A lysine on a loop of the target, an AAA+ ATPase domain-containing protein, stood out as a positive charge in a largely nonpolar site. It lay between an alanine-rich helix and a β-strand, and a nanobody (VHH) binder was modelled against all three.

Target sequence: MFTGTNTYIATSALQQAVNAAIVLEKPLLIKGEPGTGKTLLAQELANSLDTELIQWHIKSTTKAQQGLYEYDAVSRLRDSQLGDSRVNDVNNYIVKGKLWQAFEAAKRPVLLIDEIDKADIEFPNDLLLELDKMEFHVYETQQQVKAQIRPIVIITSNNEKEL

Starting nanobody: EVQLVESGGGLVQAGGSLRLSCAASGFTFSIAIMYWYRQAPGKEREWVAAIDDRGITVYADSVKGRFTISRDNSKNTVYLQMNSLKPEDTAVYYCNVNRGRRVIVLDQYWGQGTQVTVSS

Predicted starting complex, target first:
Amino acid sequence: MFTGTNTYIATSALQQAVNAAIVLEKPLLIKGEPGTGKTLLAQELANSLDTELIQWHIKSTTKAQQGLYEYDAVSRLRDSQLGDSRVNDVNNYIVKGKLWQAFEAAKRPVLLIDEIDKADIEFPNDLLLELDKMEFHVYETQQQVKAQIRPIVIITSNNEKEL
Amino acid sequence: EVQLVESGGGLVQAGGSLRLSCAASGFTFSIAIMYWYRQAPGKEREWVAAIDDRGITVYADSVKGRFTISRDNSKNTVYLQMNSLKPEDTAVYYCNVNRGRRVIVLDQYWGQGTQVTVSS
């Protein structure tokens, strides 16, 4: 049970919410103004559980697909024109996203999705769908990525809107 | 206004059973996550059990196998069946709700509590 750390004092309400998120495998949404310790909570939780923290900073252009992966077709075309042997392995042109990193982690990671309110209106729902599925297909490699354990997800927002 | 009213507490001998109820109002019960907590005199409030909107249940280690949380969405009521009671289960039991739909949020609401006393 998370109760805080030597360097992070958690209120009773926060402790209860964090432990519910862990046990029920549901994302924890933390709302509040910038600088109120939301990112620090994710770090201290990961430290407390001796697991990695994966941070995904959300921007206005961020799409849920970027959390899965991106295929760098432009670089592959350029490298092919230059005769670079790296083109022989498509994986050299796949950039893993933060959801992919979380899904393949060996120990249940903490995934921080920071400032979800910066993305467009579609992103929160798309994100939650991908988190529920816990698997996706990489079309360029014909690979299926599947999580063994659902990450501990902390979502921060400066906006009061519910997800 | 959110209201949570616990009932069913009382005095029981060790090894006995009690069933607690928590009647809820002022929110959409069917999508809420419902909790039981307890607080013994002089101790911090501790989590006992939870049940989410899908009916998935989880328990604290100290009560696993002895306590069962359940819900009846038609009656807006959550229950805690407590079996094989021990003196250390003596506490005020509180119902609690988290109103996050697909996420856990920090806004939590508490009932007034119901006293459970287990005599040896």

Every structure and every effect on binding described here was computed, not measured. Residues are numbered sequentially along each chain, without an antibody numbering scheme.

At the start, the binder's CDR1 and CDR2 gathered around that lysine, K26, and the nearby L24. Framework aromatics lay against the helix, and CDR3 ran alongside the strand.

## Mutant 1: A32S and I33V

In CDR1, A32 had no lasting contact with the target, while I33 rested against target L24 and K26. Predicted affinity was essentially unchanged, so the starting design remained the incumbent, the best design so far. S32 made no steady contact either, and the shorter V33 only grazed its partners, a loosening that seemed tolerable.

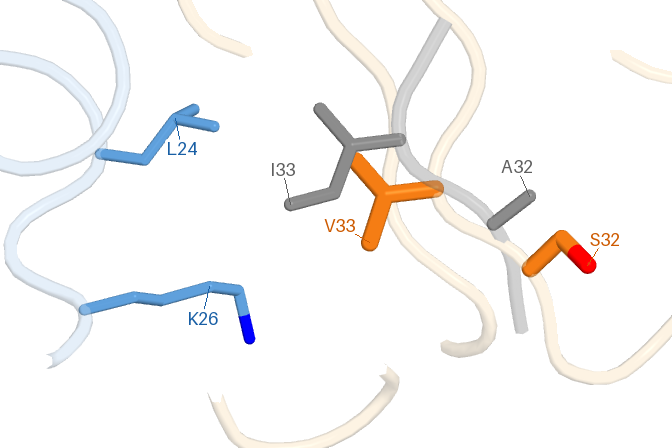
A32S and I33V near target L24 and K26, with old side chains in gray, new ones in orange and target residues in blue. Here and below, any dashes link polar atoms that lie close in one sampled model; a bond that most other predictions lack is treated as absent in the text.

## Mutant 2: I104R

I104 in CDR3 sat among target A17, A20, A21, K26 and L28, and its backbone hydrogen-bonded to those of P27 and L29. Arginine was predicted to destabilize the complex severely and was dropped. No reliable binding pose emerged, probably because a long, charged side chain was ill suited to this mostly nonpolar pocket.

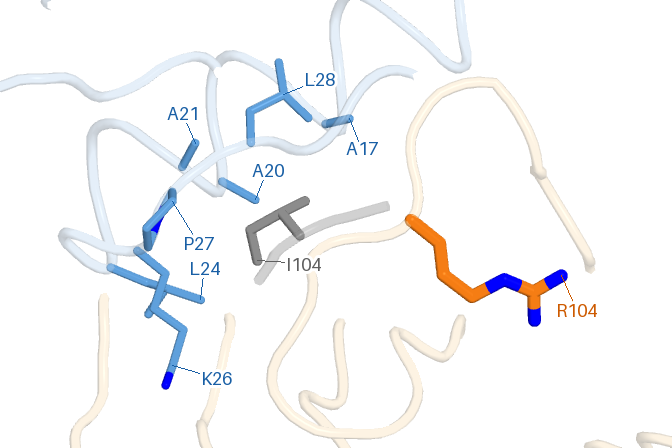
I104R laid onto the earlier design's pose, among target A17, A20, A21, K26 and L28.

## Mutant 3: L106I

Further along CDR3, L106 touched target L14. Its isomer isoleucine came out about level in the prediction, and the incumbent stayed. I106 kept L14 and also reached target I30, apparently an even exchange of similar side chains.

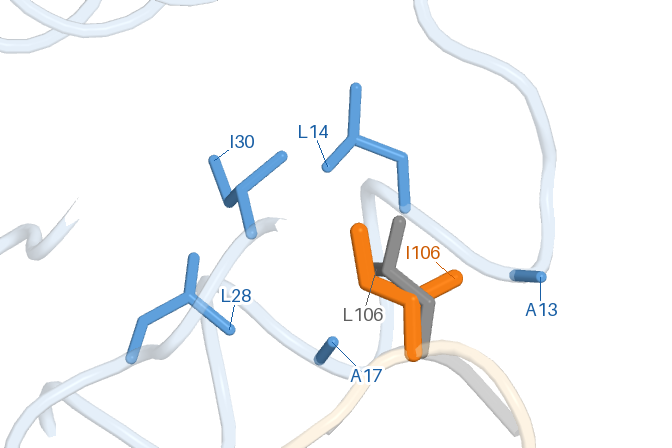
L106I beside target A13, L14, A17, L28 and I30.

## Mutant 4: I33V and Q108P

Binder I33 contacted target L24 and K26, while Q108 in CDR3 brushed A13, Q16 and A17. Together the mutations were expected to reduce affinity, and neither was kept. V33 held both partners, but P108 had no steady contact and binder W110 lost target Q16. Because I33V had been tolerated earlier, the likelier cause was proline restricting the CDR3 backbone.

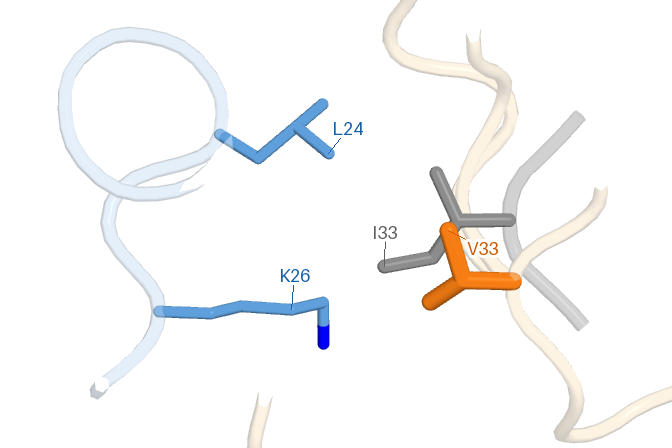
I33V against target L24 and K26.

## Mutant 5: D53E

D53 in CDR2 only just reached target K26. With glutamate, predicted affinity was higher, and this mutant became the incumbent. E53 formed a salt bridge with K26, presumably because the extra methylene brought its carboxylate within range. That appeared to outweigh the contacts lost between binder W47 and target V23, and between binder W110 and target Q16.

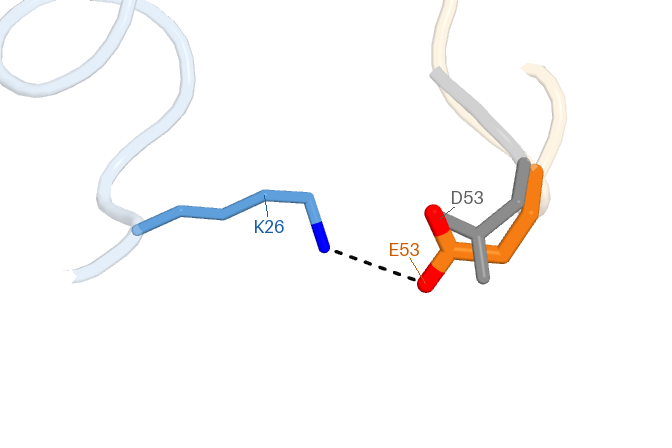
D53E next to target K26.

## Mutant 6: A50S and V103A

In the incumbent, A50 in CDR2 had no stable partner, whereas V103 in CDR3 lay against target P27, L29 and L128. The pair came out behind in the prediction and was discarded. A103 retained only P27, S50 skimmed target L24, and binder D52 lost a salt bridge to K26. Reduced nonpolar packing at 103 was a plausible cause, though neither mutation was tested alone.

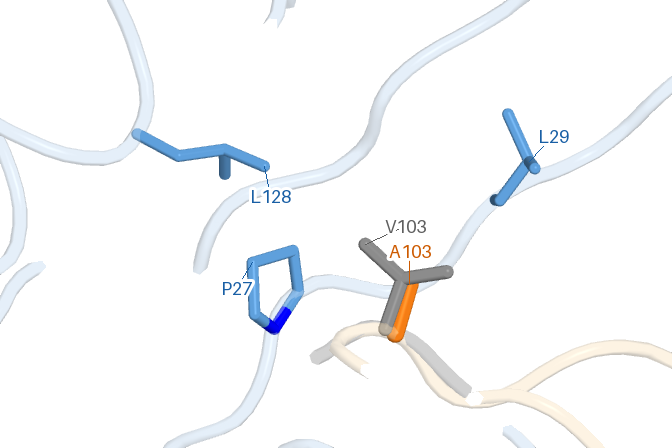
V103A with target P27, L29 and L128.

## Mutant 7: R54D and V58L

In CDR2, R54 held its positive charge near target K26, and V58 contacted V23 and L24. Expected affinity hardly moved, leaving the incumbent in place. D54 made no steady contact and L58 kept the same partners, suggesting that the like charges had cost little, unless the two mutations offset each other.

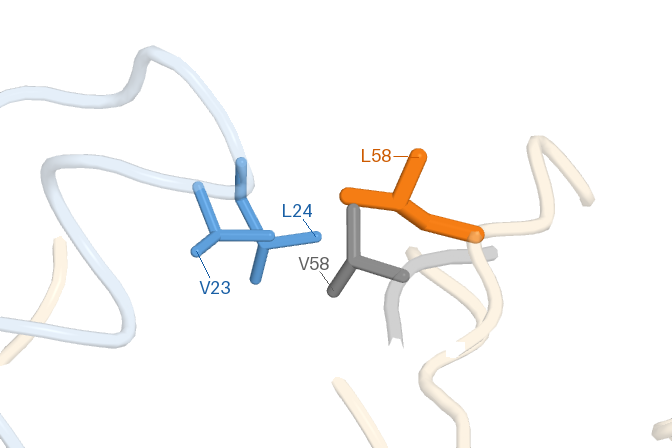
V58L beside target V23 and L24.

## Mutant 8: R101G and V103I

R101 in CDR3 had no consistent contact, while V103 still touched target P27, L29 and L128. These mutations were predicted to stabilize the complex, and both were carried forward. G101 made a backbone hydrogen bond to target K26, I103 added L163 to its partners, and binder I56 met target L24. Glycine may have let the loop adjust while isoleucine filled more space, but their contributions could not be separated.

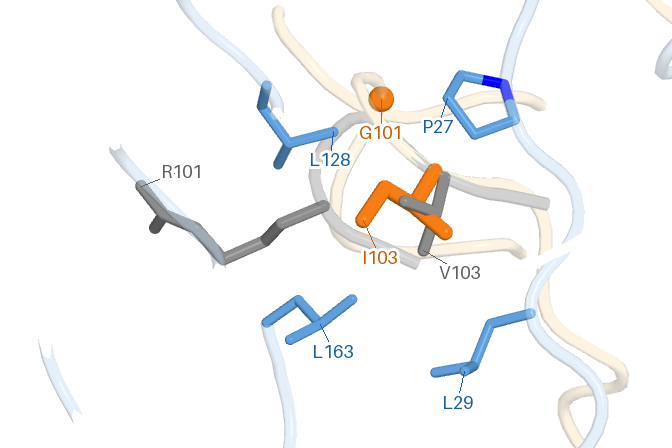
V103I and R101G, with target P27, L29, L128 and L163.

## Mutant 9: V58Y

Binder V58 sat against V23 and L24 of the target helix. Tyrosine came out ahead in the prediction and joined the incumbent. Y58 itself touched only L24, but binder Y35, W47 and L106 gained contacts with target A20, V23 and I30, respectively, while a few others lapsed. The benefit may have come from the wider interface settling around the ring.

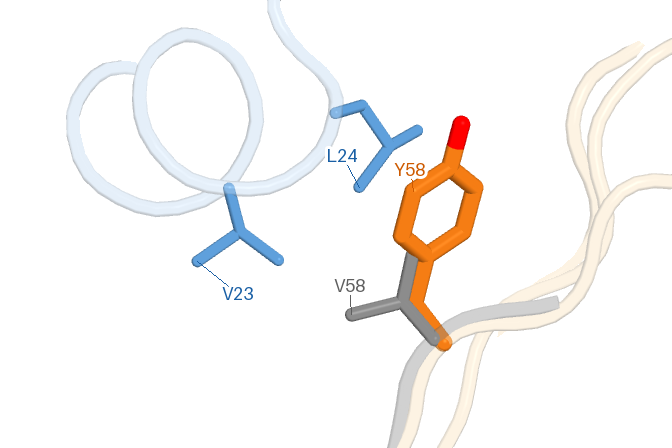
V58Y near target V23 and L24, with the old binder laid onto the new pose.

## Mutant 10: I104M and L106W

Binder I104 occupied its pocket between helix and strand, and L106 touched target L14 and I30. Predicted affinity was far lower, so the incumbent stood. The nanobody could not be placed with confidence. Flexible methionine may have fitted less well than branched isoleucine, or tryptophan may have been too bulky.

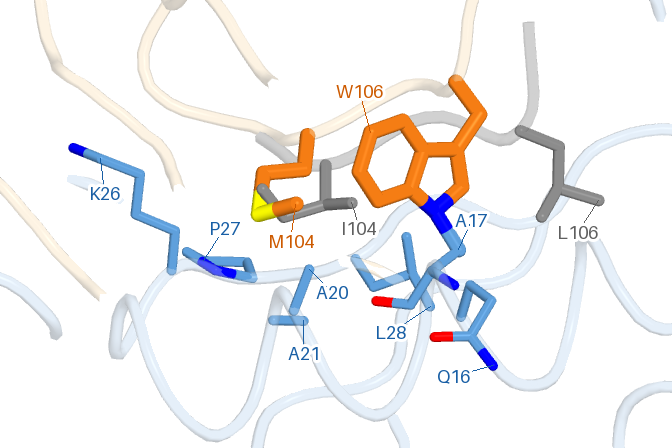
I104M and L106W, with target Q16, A17, A20, A21 and L28.

## Mutant 11: G101Q and I104F

Binder G101 lightly touched target K26, and I104 nestled against the helix alanines, K26 and L28. This combination fell far behind in the prediction and was rejected. No dependable pose remained to inspect. Phenylalanine, although nonpolar, may have overfilled the pocket, and losing glycine may also have strained the loop.

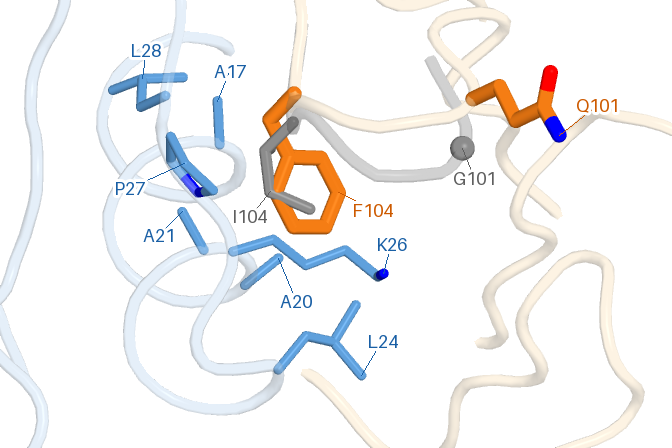
I104F and G101Q, with target A17, A20, A21, K26 and L28.

## Mutant 12: R102K and I104E

R102 in CDR3 grazed target K26, P27, N125 and L128, while I104 held its pocket and backbone bonds. The mutations were expected to reduce affinity sharply and were not retained. The pose was again uncertain. Burying a carboxylate at 104 seemed a likelier cause than the conservative exchange at 102.

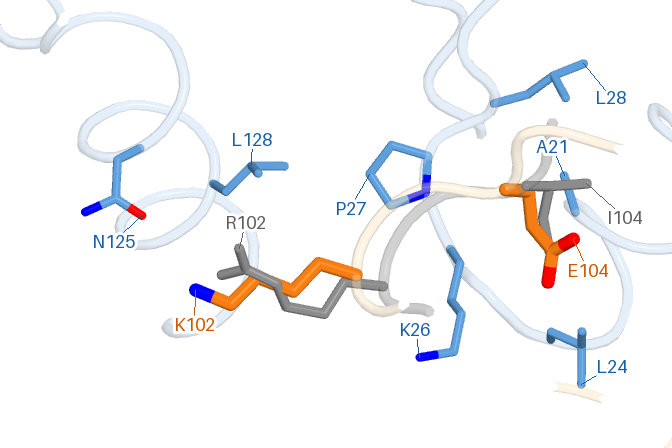
I104E and R102K, with target A21, K26, L28, N125 and L128.

## Mutant 13: D52G

D52 in CDR2 lay against target K26 and formed a salt bridge with it. Glycine was predicted to destabilize the complex greatly, so aspartate stayed. G52 merely brushed target L24, and binder Y35 and W47 lost A20 and V23, although some contacts formed elsewhere. Beyond supplying a charge, aspartate may have maintained the shape of CDR2.

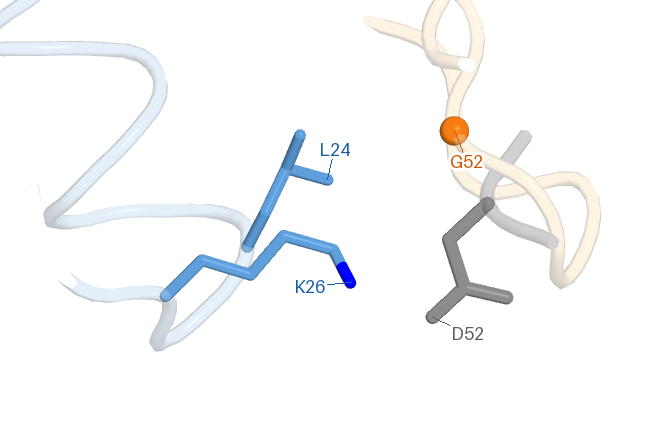
D52G near target L24 and K26.

## Mutant 14: G100D and L106I

In CDR3, G100 had no steady partner and L106 contacted target L14 and I30. The pair was expected to enhance affinity and gave a new incumbent. D100 made no lasting contact, I106 and binder Q108 rested on target A13, and binder G101 regained its hydrogen bond to K26. Meanwhile, binder D52 lost its salt bridge and I103 lost target L128. L106I alone had been neutral in an earlier background, hinting at a role for D100, but the contacts did not clearly explain the gain.

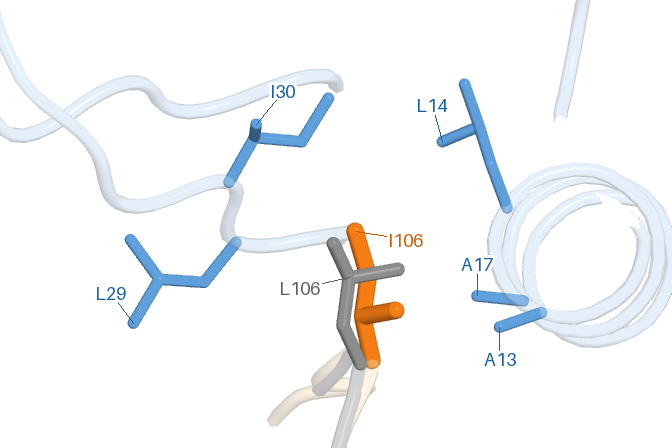
L106I among target A13, L14, A17, L29 and I30.

## Mutant 15: I104D

Binder I104 now touched target A17, A21, K26 and L28, with its backbone still bonded to P27 and L29. With aspartate, predicted affinity was much lower, and isoleucine was kept. D104 only skimmed target L29 and K31, having lost both pocket and backbone bonds. The cost of stripping water from its charge probably kept it out.

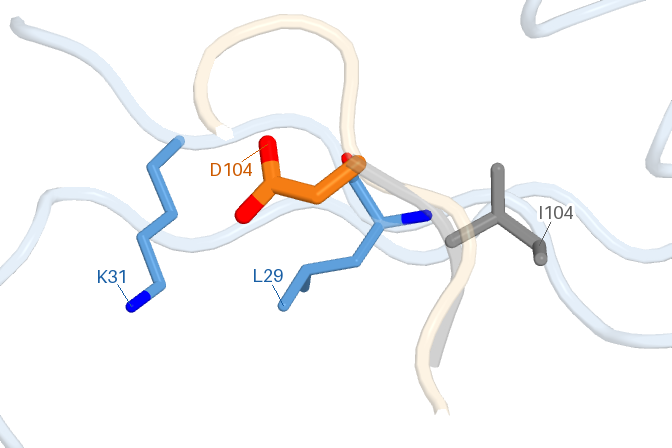
I104D near target L29 and K31, with the old binder laid onto the new pose.

## Mutant 16: Y58V and V105F

Binder Y58 by now covered target V23 and L24, and V105 in CDR3 touched L29. The mutant came out behind in the prediction and was set aside. Both new residues kept those partners, but the pose shifted, binder I33 and Y35 lost target L24, and Y35 also lost A20. Undoing the favorable tyrosine probably contributed, although F105 may have too.

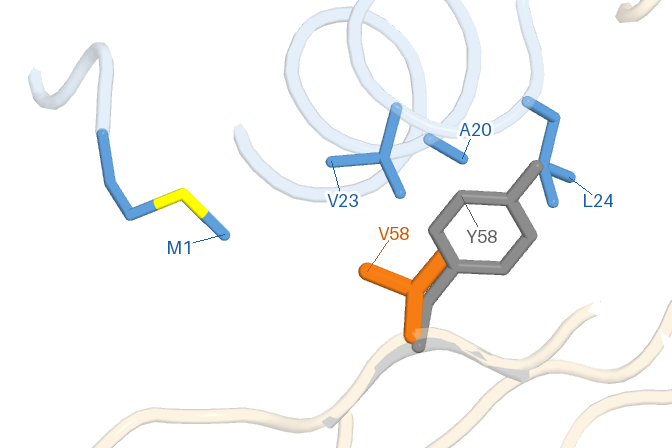
Y58V near target A20, V23 and L24, with the old binder laid onto the new pose.

## The resulting design

Mutant 14 was the best overall, carrying D53E, V58Y, G100D, R101G, V103I and L106I. Its predicted affinity was far higher than that of the starting nanobody, and its interface was modelled with confidence.

Final nanobody: EVQLVESGGGLVQAGGSLRLSCAASGFTFSIAIMYWYRQAPGKEREWVAAIDERGITYYADSVKGRFTISRDNSKNTVYLQMNSLKPEDTAVYYCNVNRDGRIIVIDQYWGQGTQVTVSS

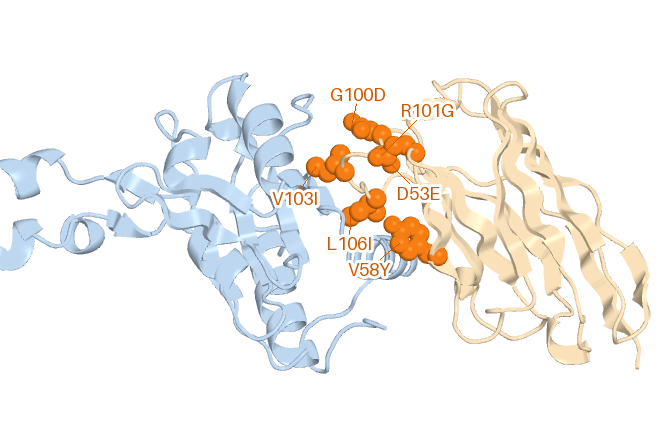
The whole final complex, with the target in pale blue, the binder in pale orange and side chains that differ from the start as orange spheres.

Above all, the predictions favored isoleucine at binder position 104, tucked between the target's helix and strand with its backbone paired to P27 and L29. Branched nonpolar residues at 103, 105 and 106 suited the surface around it. Near target K26, they favored aspartate at binder position 52 and a glutamate at 53 long enough for a salt bridge, while tyrosine at 58 suited target V23 and L24. Binder D100 and G101 were favored only as members of pairs.

The predictions argued most clearly against charge at 104 and glycine at 52. Methionine or phenylalanine at 104, alanine at 103, large aromatics at 105 or 106 and proline at 108 also looked best avoided, though each was tried only alongside another mutation.